Substitutions in a helical minibinder against lysozyme

The binder covered a largely helical surface of lysozyme, made up of a hydrophobic stretch, an adjoining loop with exposed backbone and a nearby aspartate, and the helix at the C-terminal end.

Target sequence: MGQRATLSDCQKQLIESAGAHAKALDGLPMQLSDVALIGSIDFIYNVGVAGFNGSAVKRHLKSLDYAAAGKAVLNWRYISKYQQKSPGTGWVYKGGNRWTFDCSQYINGRRNKVCWGLWERRQWQSKAIGNQYKNVHTAVAELKR

Starting binder, 63 residues: MTKKEKREKFAESVAEFLKFFRAFRQGKMNPEEFFEAMLELVEDSGDEDFADFFKKFVKKIFS

This is the structural model for those sequences.
Amino acid sequence: MGQRATLSDCQKQLIESAGAHAKALDGLPMQLSDVALIGSIDFIYNVGVAGFNGSAVKRHLKSLDYAAAGKAVLNWRYISKYQQKSPGTGWVYKGGNRWTFDCSQYINGRRNKVCWGLWERRQWQSKAIGNQYKNVHTAVAELKR
Amino acid sequence: MTKKEKREKFAESVAEFLKFFRAFRQGKMNPEEFFEAMLELVEDSGDEDFADFFKKFVKKIFS
Repeated sequence: MGQRATLSDCQKQLIESAGAHAKALDGLPMQLSDVALIGSIDFIYNVGVAGFNGSAVKRHLKSLDYAAAGKAVLNWRYISKYQQKSPGTGWVYKGGNRWTFDCSQYINGRRNKVCWGLWERRQWQSKAIGNQYKNVHTAVAELKR
Repeated sequence: MTKKEKREKFAESVAEFLKFFRAFRQGKMNPEEFFEAMLELVEDSGDEDFADFFKKFVKKIFS
């Protein structure tokens, strides 16, 4: 009852927009595996529809090249800060007061404390989009929330 | 319920979601049929994590 009342707002909004469709998934083959699809949905949650549409990840999925798509996910491991001085160890200056941090890097031999969680999420997305899980149950069981 | 049991139930709900969503993408379900099936799935699951997953899907994939 409470869950249905909460989703009533989502249902109304979706029905009103459903004449559109899942535009983020446009051009993806119908043969796309469910494992890669759930990985793609999670990736879109993180990087946004515009990011996904312009990505090598989507381009490789359009040709069902799961290995290349999964590998391309791993390139999405950087965050930015904009400031004059360095934010700290591991940050790389890119000009225009922009600093980037590779979330996959180790600092002093340890997992970085800046964004290792993003890197873990990308590794999961890479495996799912790369179609490396046997099925959806296995993939979702390994997903950290 | 244990953490493992909660994860397995969530995974089952997601797997069912993907079956319906595939049917929707294939044109075998219209938008109203898809979302009626999804509302029933959310209610039958009793799983707030799955309900939140589906709300996010609606917001970020279709908006």

The binder's first helix ran from target Val140 and Ala141, past Leu37 and Ile41, to the loop around Met30. Its second helix rested on target Leu7, and its third lay against Tyr45 and Ala22. All structures and effects described here came from computation, not from experiment. Each design was made from the reference, meaning the best binder up to that point, and compared with it. Substitutions always refer to the binder.

The Phe10Met/Gly46Asn/Asp47Tyr/Phe62Ser variant was predicted to bind far less tightly than the starting binder. In the first helix, Met10 kept the phenylalanine's contact with target Val140 but lost Arg145. At the end of the third helix, Ser62 gave up the ring's contacts with target His21 and Ala22. Loop positions 46 and 47 stayed off the target, and the pose shifted. Losing aromatic surface at both ends may have unseated the binder, though no substitution was isolated.

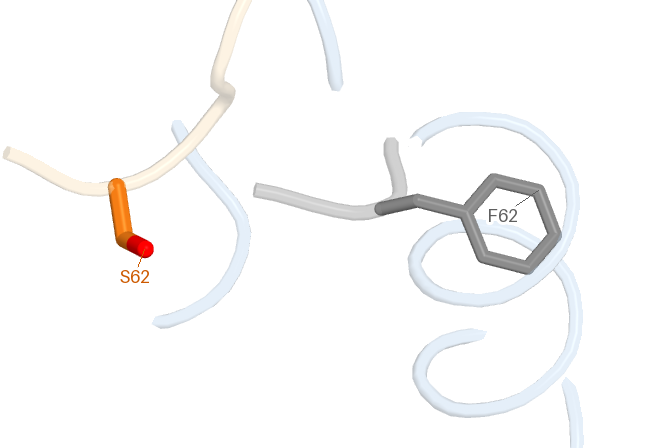
Phe62Ser, with the old binder laid onto the new pose and no target residue near enough to draw; close-ups show old side chains in gray, new ones in orange and target residues in blue. Dashes in these pictures mark polar contacts in a single prediction; the text counts only contacts that most of the models share.

For Arg7Glu/Lys56Arg, the predicted binding outlook was strongly negative. Binder Arg7 had hydrogen-bonded to the backbone of target Ala141 and Leu143, whereas Glu7 only lay against Lys144. Arg56 met target Tyr45 much as the lysine had. Position 7 was the likelier cause, since a carboxylate cannot donate hydrogen bonds to backbone carbonyls.

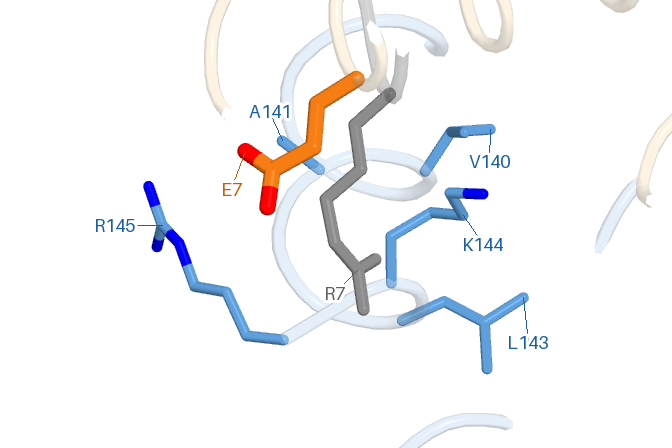
Arg7Glu beside target Val140, Ala141, Leu143, Lys144 and Arg145.

Grafting Arg7Leu/Phe10Gln/Arg22Pro/Gly46Asn onto the reference greatly loosened its modelled grip. No reliable placement emerged, so the new contacts were unknown. Besides altering the binder's anchors on the target's C-terminal end, the design removed Arg22, which had formed a salt bridge with target Asp34 and hydrogen bonds to the backbone of Met30 and Leu32. Proline could supply none of these and may also have distorted the first helix.

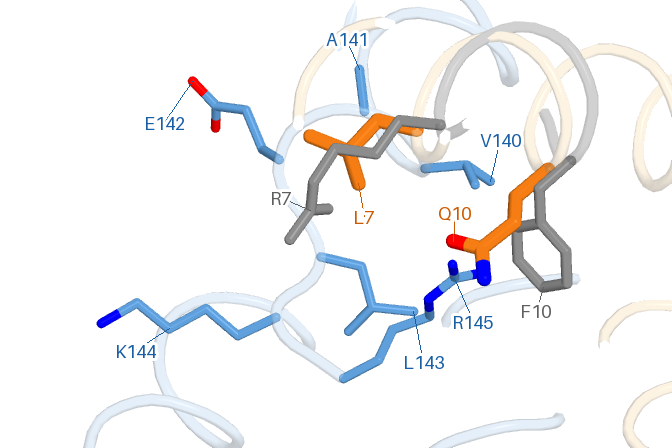
Arg7Leu and Phe10Gln, laid onto the earlier design's pose, with target residues Val140 through Arg145.

The Arg7Thr/Lys60Ala variant was predicted to bind more tightly, and it became the reference. Binder Thr7 exchanged the arginine's backbone hydrogen bonds for close contact with target Val140, Ala141 and Lys144. Ala60, in the third helix, kept target Tyr45 and added Ile44. Target Lys144 also gained contact with binder Phe10 and a salt bridge with binder Asp49. Shorter side chains may have let the surfaces settle together, though the credit could not be divided. The arginine's hydrogen bonds were evidently replaceable.

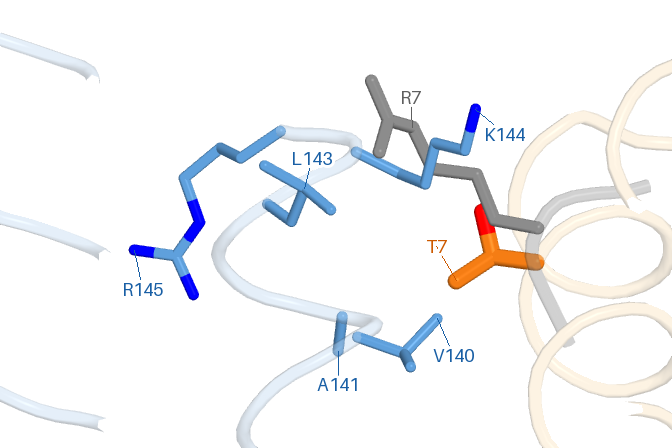
Arg7Thr beside target Val140, Ala141, Leu143, Lys144 and Arg145.

The computed binding outlook for Thr7Asp/Lys56Ile was negative. Binder Asp7 formed a salt bridge with target Lys144 but lost Val140 and Ala141. Ile56 stayed against target Tyr45 and removed a positive charge near Arg121. Both changes looked electrostatically sensible, which suggests that an exposed ion pair was a poor trade for the threonine's nonpolar fit.

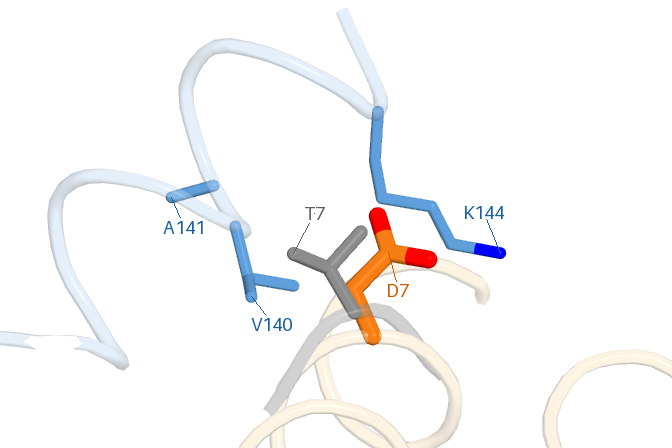
Thr7Asp beside target Val140, Ala141 and Lys144.

Adding Glu12Lys/Glu32Ala loosened the reference's predicted grip. Binder Glu12, in the first helix, had only grazed target His137, and Lys12 made no lasting contact. Position 32, in the second helix, had none in either form, while binder Glu8 moved against His137. These small differences did not explain the loss well, although the shift toward positive charge may have contributed.

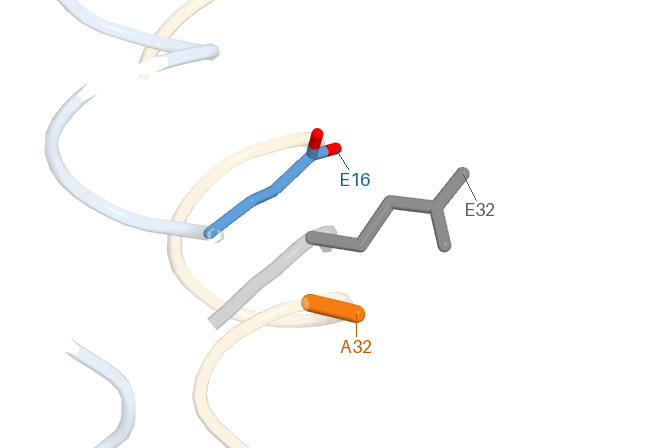
Glu32Ala with target Glu16.

The Glu12Asp/Gln26Ser variant was expected to bind more tightly and was carried forward. Binder Asp12 made a hydrogen bond to target His137, which the glutamate had merely brushed. Ser26, like the glutamine, touched target Met30 only lightly. The shorter acid plausibly held its carboxylate at a better distance from the histidine, although it was not tested alone.

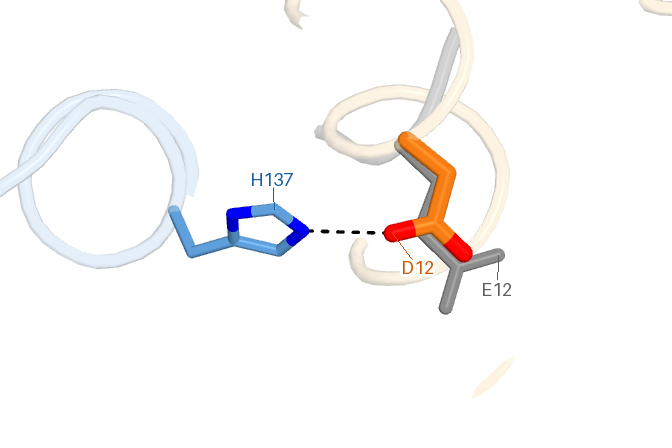
Glu12Asp beside target His137.

For Glu36Tyr/Ile61Trp, the modelled outlook was unfavorable. In the second helix, position 36 swapped a faint contact with target Gln11 for one with Arg4. Binder Trp61 kept the isoleucine's contact with target Leu25, reached Asp26 and hydrogen-bonded to the backbone of Ala18. However, binder Phe17 lost target Ile41, Arg25 lost target Leu25, and Ala60 lost target Tyr45. The bulky indole seems to have made its contacts at its neighbors' expense.

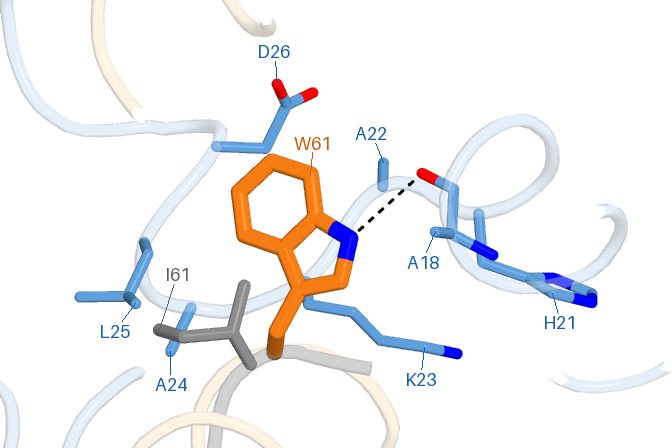
Ile61Trp among target Ala18 and residues His21 through Asp26.

Grafting on Val14Ile/Phe21Trp/Leu39Tyr/Phe57Tyr weakened the predicted hold on the target. Binder Ile14 stayed on target Val136, Trp21 moved from target Leu25 to Leu37, and Tyr39 moved from target Gln11 to Ile15. Binder Tyr57 kept target Ile41 and added Leu25. Meanwhile binder Arg25 lost target Leu25 and its hydrogen bond to the Pro29 backbone, and binder Ala60 lost target Tyr45. Every substitution added bulk, so crowding was a reasonable explanation.

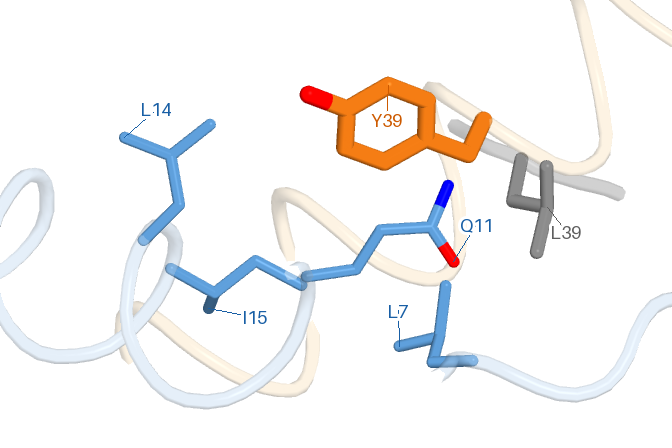
Leu39Tyr near target Leu7, Gln11, Leu14 and Ile15.

The Lys59Ile/Ile61Leu variant was predicted to bind about as tightly as the reference, which was retained. In the third helix, Ile59 lay against target Tyr45 as the lysine had, and Leu61 preserved the contact with target Leu25. Aliphatic carbon appeared to be enough at both sites, with no evident need for the lysine's charge.

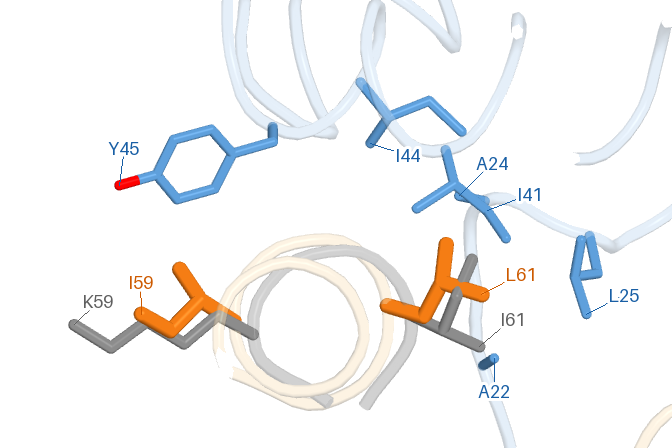
Ile61Leu and Lys59Ile with target Ala22, Ala24, Leu25, Ile41, Ile44 and Tyr45.

The computed outlook for Arg25Trp/Lys56Arg was neutral, and the pair was not kept. Binder Arg25 had touched target Leu25 and Met30 and hydrogen-bonded to the backbone of Leu28 and Pro29. Trp25 gave up those bonds but spread across all of these residues and Leu37, while binder Ile61 lost target Leu25. Arg56 remained on target Tyr45 and close to the like-charged Arg121. Broad nonpolar contact seemed roughly to compensate for what was lost.

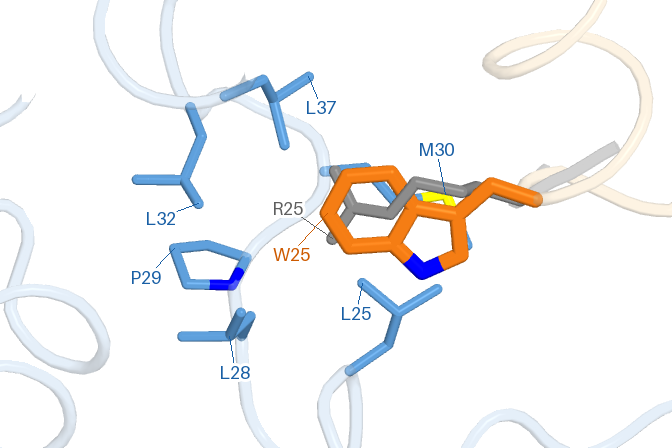
Arg25Trp against target Leu25, Leu28, Pro29, Met30, Leu32 and Leu37.

Introducing Glu8Tyr/Ile61Asn sharply loosened the modelled grip. Binder Tyr8 made fuller contact with target His137 than the glutamate had. Asn61 kept target Leu25 and added Ala22 and a main-chain hydrogen bond with Lys23. Binder Lys3 and Arg25, however, lost hydrogen bonds to the backbone of target Lys144 and Pro29, respectively. Placing a polar amide in a hydrophobic site may have been costly, though the tyrosine could not be ruled out.

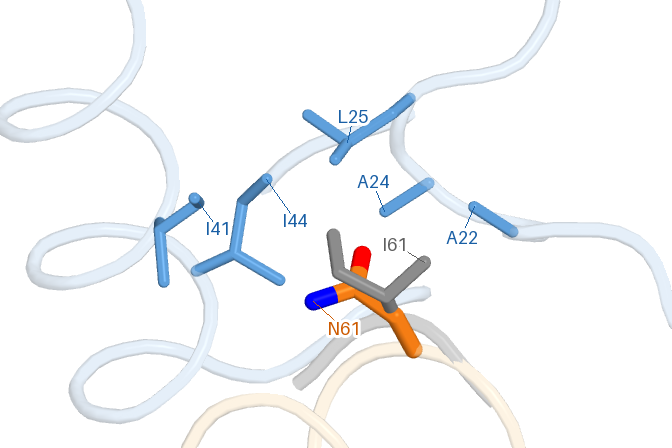
Ile61Asn with target Ala22, Ala24, Leu25, Ile41 and Ile44.

The Phe10Tyr/Ala11Val/Arg25Asn/Asp52Glu variant was predicted to bind much less tightly. Binder Tyr10 and Val11 kept their predecessors' partners on the target's C-terminal end, and position 52 remained out of contact. Asn25 only grazed target Met30, offering neither the arginine's reach nor the tryptophan's surface. Binder Thr7 also lost target Val140 and Lys144, and binder Asp12 lost its bond to target His137, perhaps because the larger residues at 10 and 11 displaced the helix.

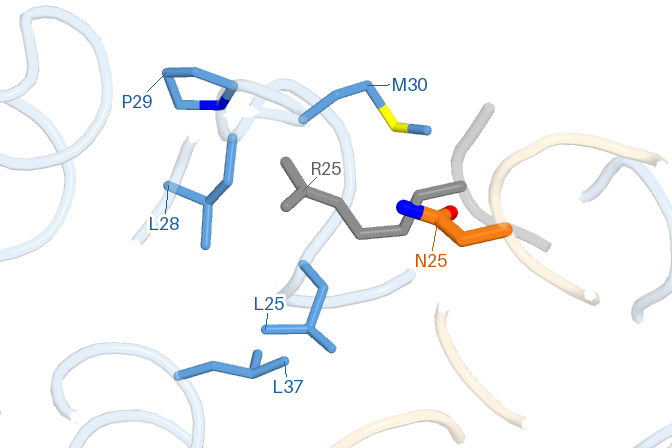
Arg25Asn near target Leu25, Leu28, Pro29, Met30 and Leu37.

For Arg22Met/Arg25Lys, the predicted outlook was very poor, and the complex could not be modelled with confidence. Both binder arginines had hydrogen-bonded to the backbone of the target loop, and Arg22 had also paired with target Asp34. Methionine lacks that charge and those donors, and lysine only partly imitates a guanidinium group. Since position 25 had accepted tryptophan, the loss of Arg22 was the stronger suspect.

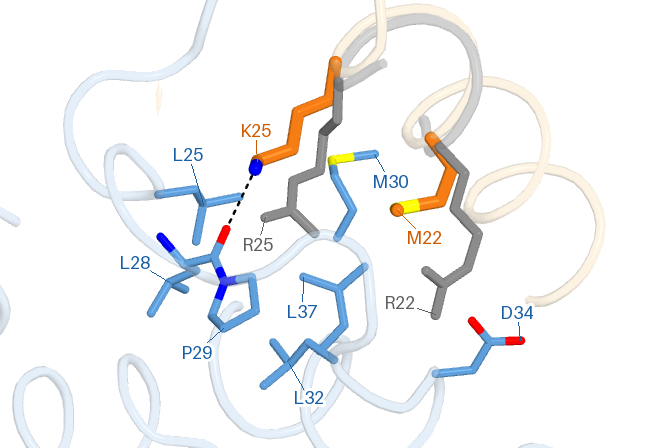
Arg25Lys and Arg22Met with target Leu25, Leu28, Pro29, Met30, Leu32, Asp34 and Leu37.

Grafting Phe21Leu/Arg25Trp/Phe53Tyr/Phe57Ala onto the reference improved its predicted grip, and all four were carried forward. Binder Trp25 again replaced backbone hydrogen bonds with broad contact over target Leu25, Leu28, Pro29, Met30 and Leu37. Leu21 met target Leu37, where the phenylalanine had met Leu25. Tyr53 lightly touched target Ile38 as well as Ile41. Ala57 kept only a trace of the old contact with target Ile41, which binder Ile61 now reached. Because the tryptophan had brought no gain alongside Lys56Arg, the smaller residues at 21 and 57 may have made room for a better overall fit.

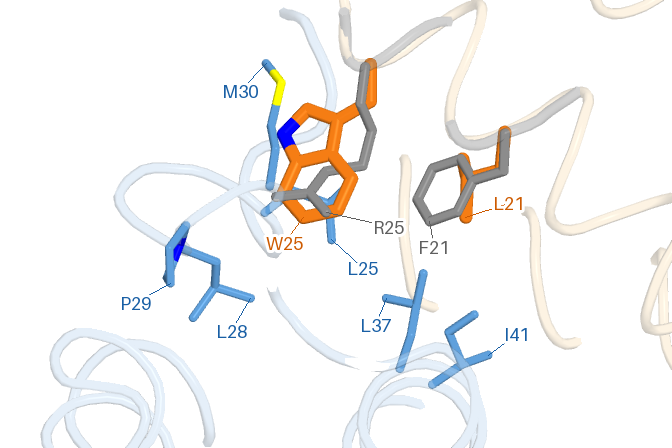
Arg25Trp and Phe21Leu with target Leu25, Leu28, Pro29, Met30, Leu37 and Ile41.

The Lys6Arg/Phe54Val variant was expected to bind about as well as the reference and was not adopted. Binder position 6 stayed clear of the target. Val54, in the third helix, rested on target Leu7, whereas the phenylalanine had brushed Cys10, and binder Phe17 lost target Ile41. The small gain and loss may have cancelled.

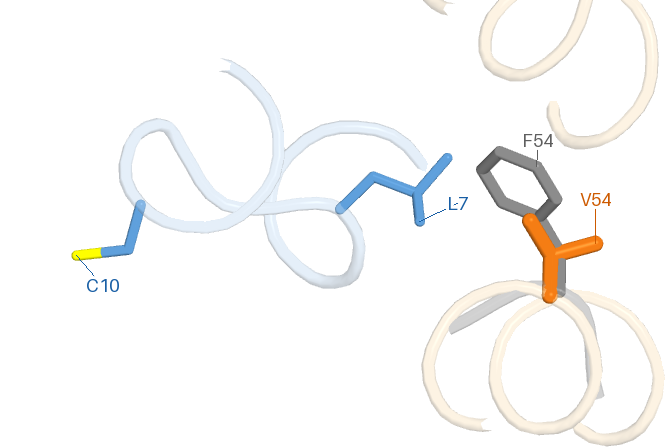
Phe54Val near target Leu7 and Cys10.

The modelled outlook for Leu39Tyr/Lys56Val was neutral, leaving the reference in place. Binder Tyr39 gave up the leucine's contact with target Leu7, Val56 stayed against target Tyr45, and binder Trp25 lost target Leu37. That these losses had no clear cost suggested that the contacts were secondary, or that the valine offset them.

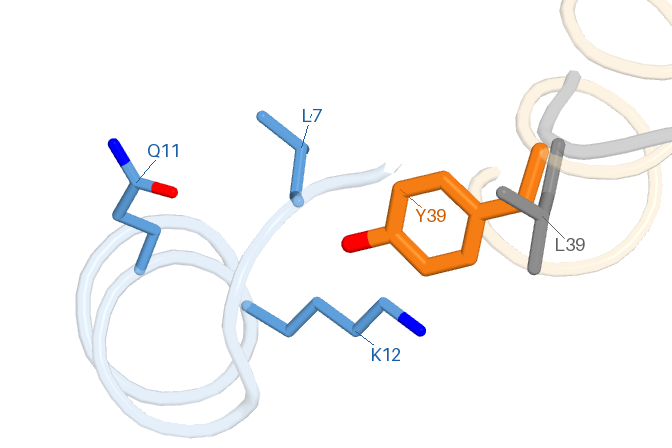
Leu39Tyr near target Leu7, Gln11 and Lys12.

The best design overall was the one completed by Phe21Leu/Arg25Trp/Phe53Tyr/Phe57Ala, which also carried Arg7Thr/Lys60Ala and Glu12Asp/Gln26Ser. It was predicted to bind far better than the starting binder, through a confidently modelled interface.

Final sequence: MTKKEKTEKFADSVAEFLKFLRAFWSGKMNPEEFFEAMLELVEDSGDEDFADYFKKAVKAIFS

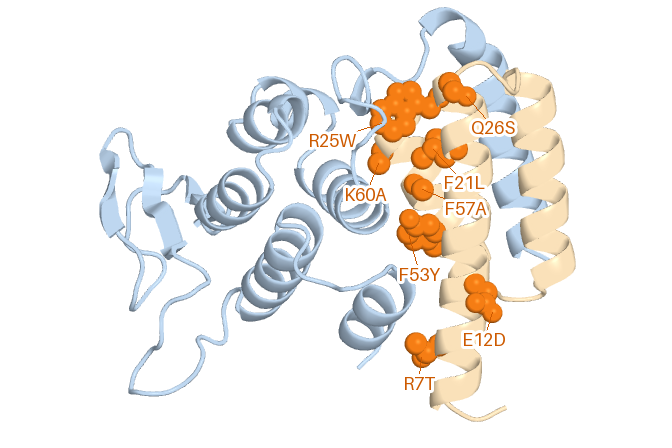
The whole final complex, with the target in pale blue, the binder in pale orange and side chains that differ from the start as orange spheres.

The predictions favored a first helix secured at both ends. Against the target's C-terminal end, they favored a small, neutral threonine at binder position 7, with Phe10 and Ala11 covering target Val140. Binder Asp12 supplied a short acid for target His137, and binder Asp49 paired with target Lys144. At the other end, they favored keeping binder Arg22 against target Asp34 and the loop backbone, since both designs that replaced it, each with other changes, lost a dependable pose. Position 25 needed a side chain able to cover the loop, either arginine or tryptophan, with tryptophan doing best in a design that also had Leu21 and Ala57.

Across target Leu25, Leu37, Ile41, Ile44 and Tyr45, the predictions favored moderately sized nonpolar contact, with binder Leu18 and Leu21, alanine at 60, isoleucine or leucine at 61, and Phe62 retained. Positions 54, 56 and 59 appeared tolerant. With the caution that substitutions were always tested in groups, the predictions argued against acids at 7, lysine at 12, a short polar residue at 25, tryptophan or asparagine at 61, and enlarging several interface residues at once.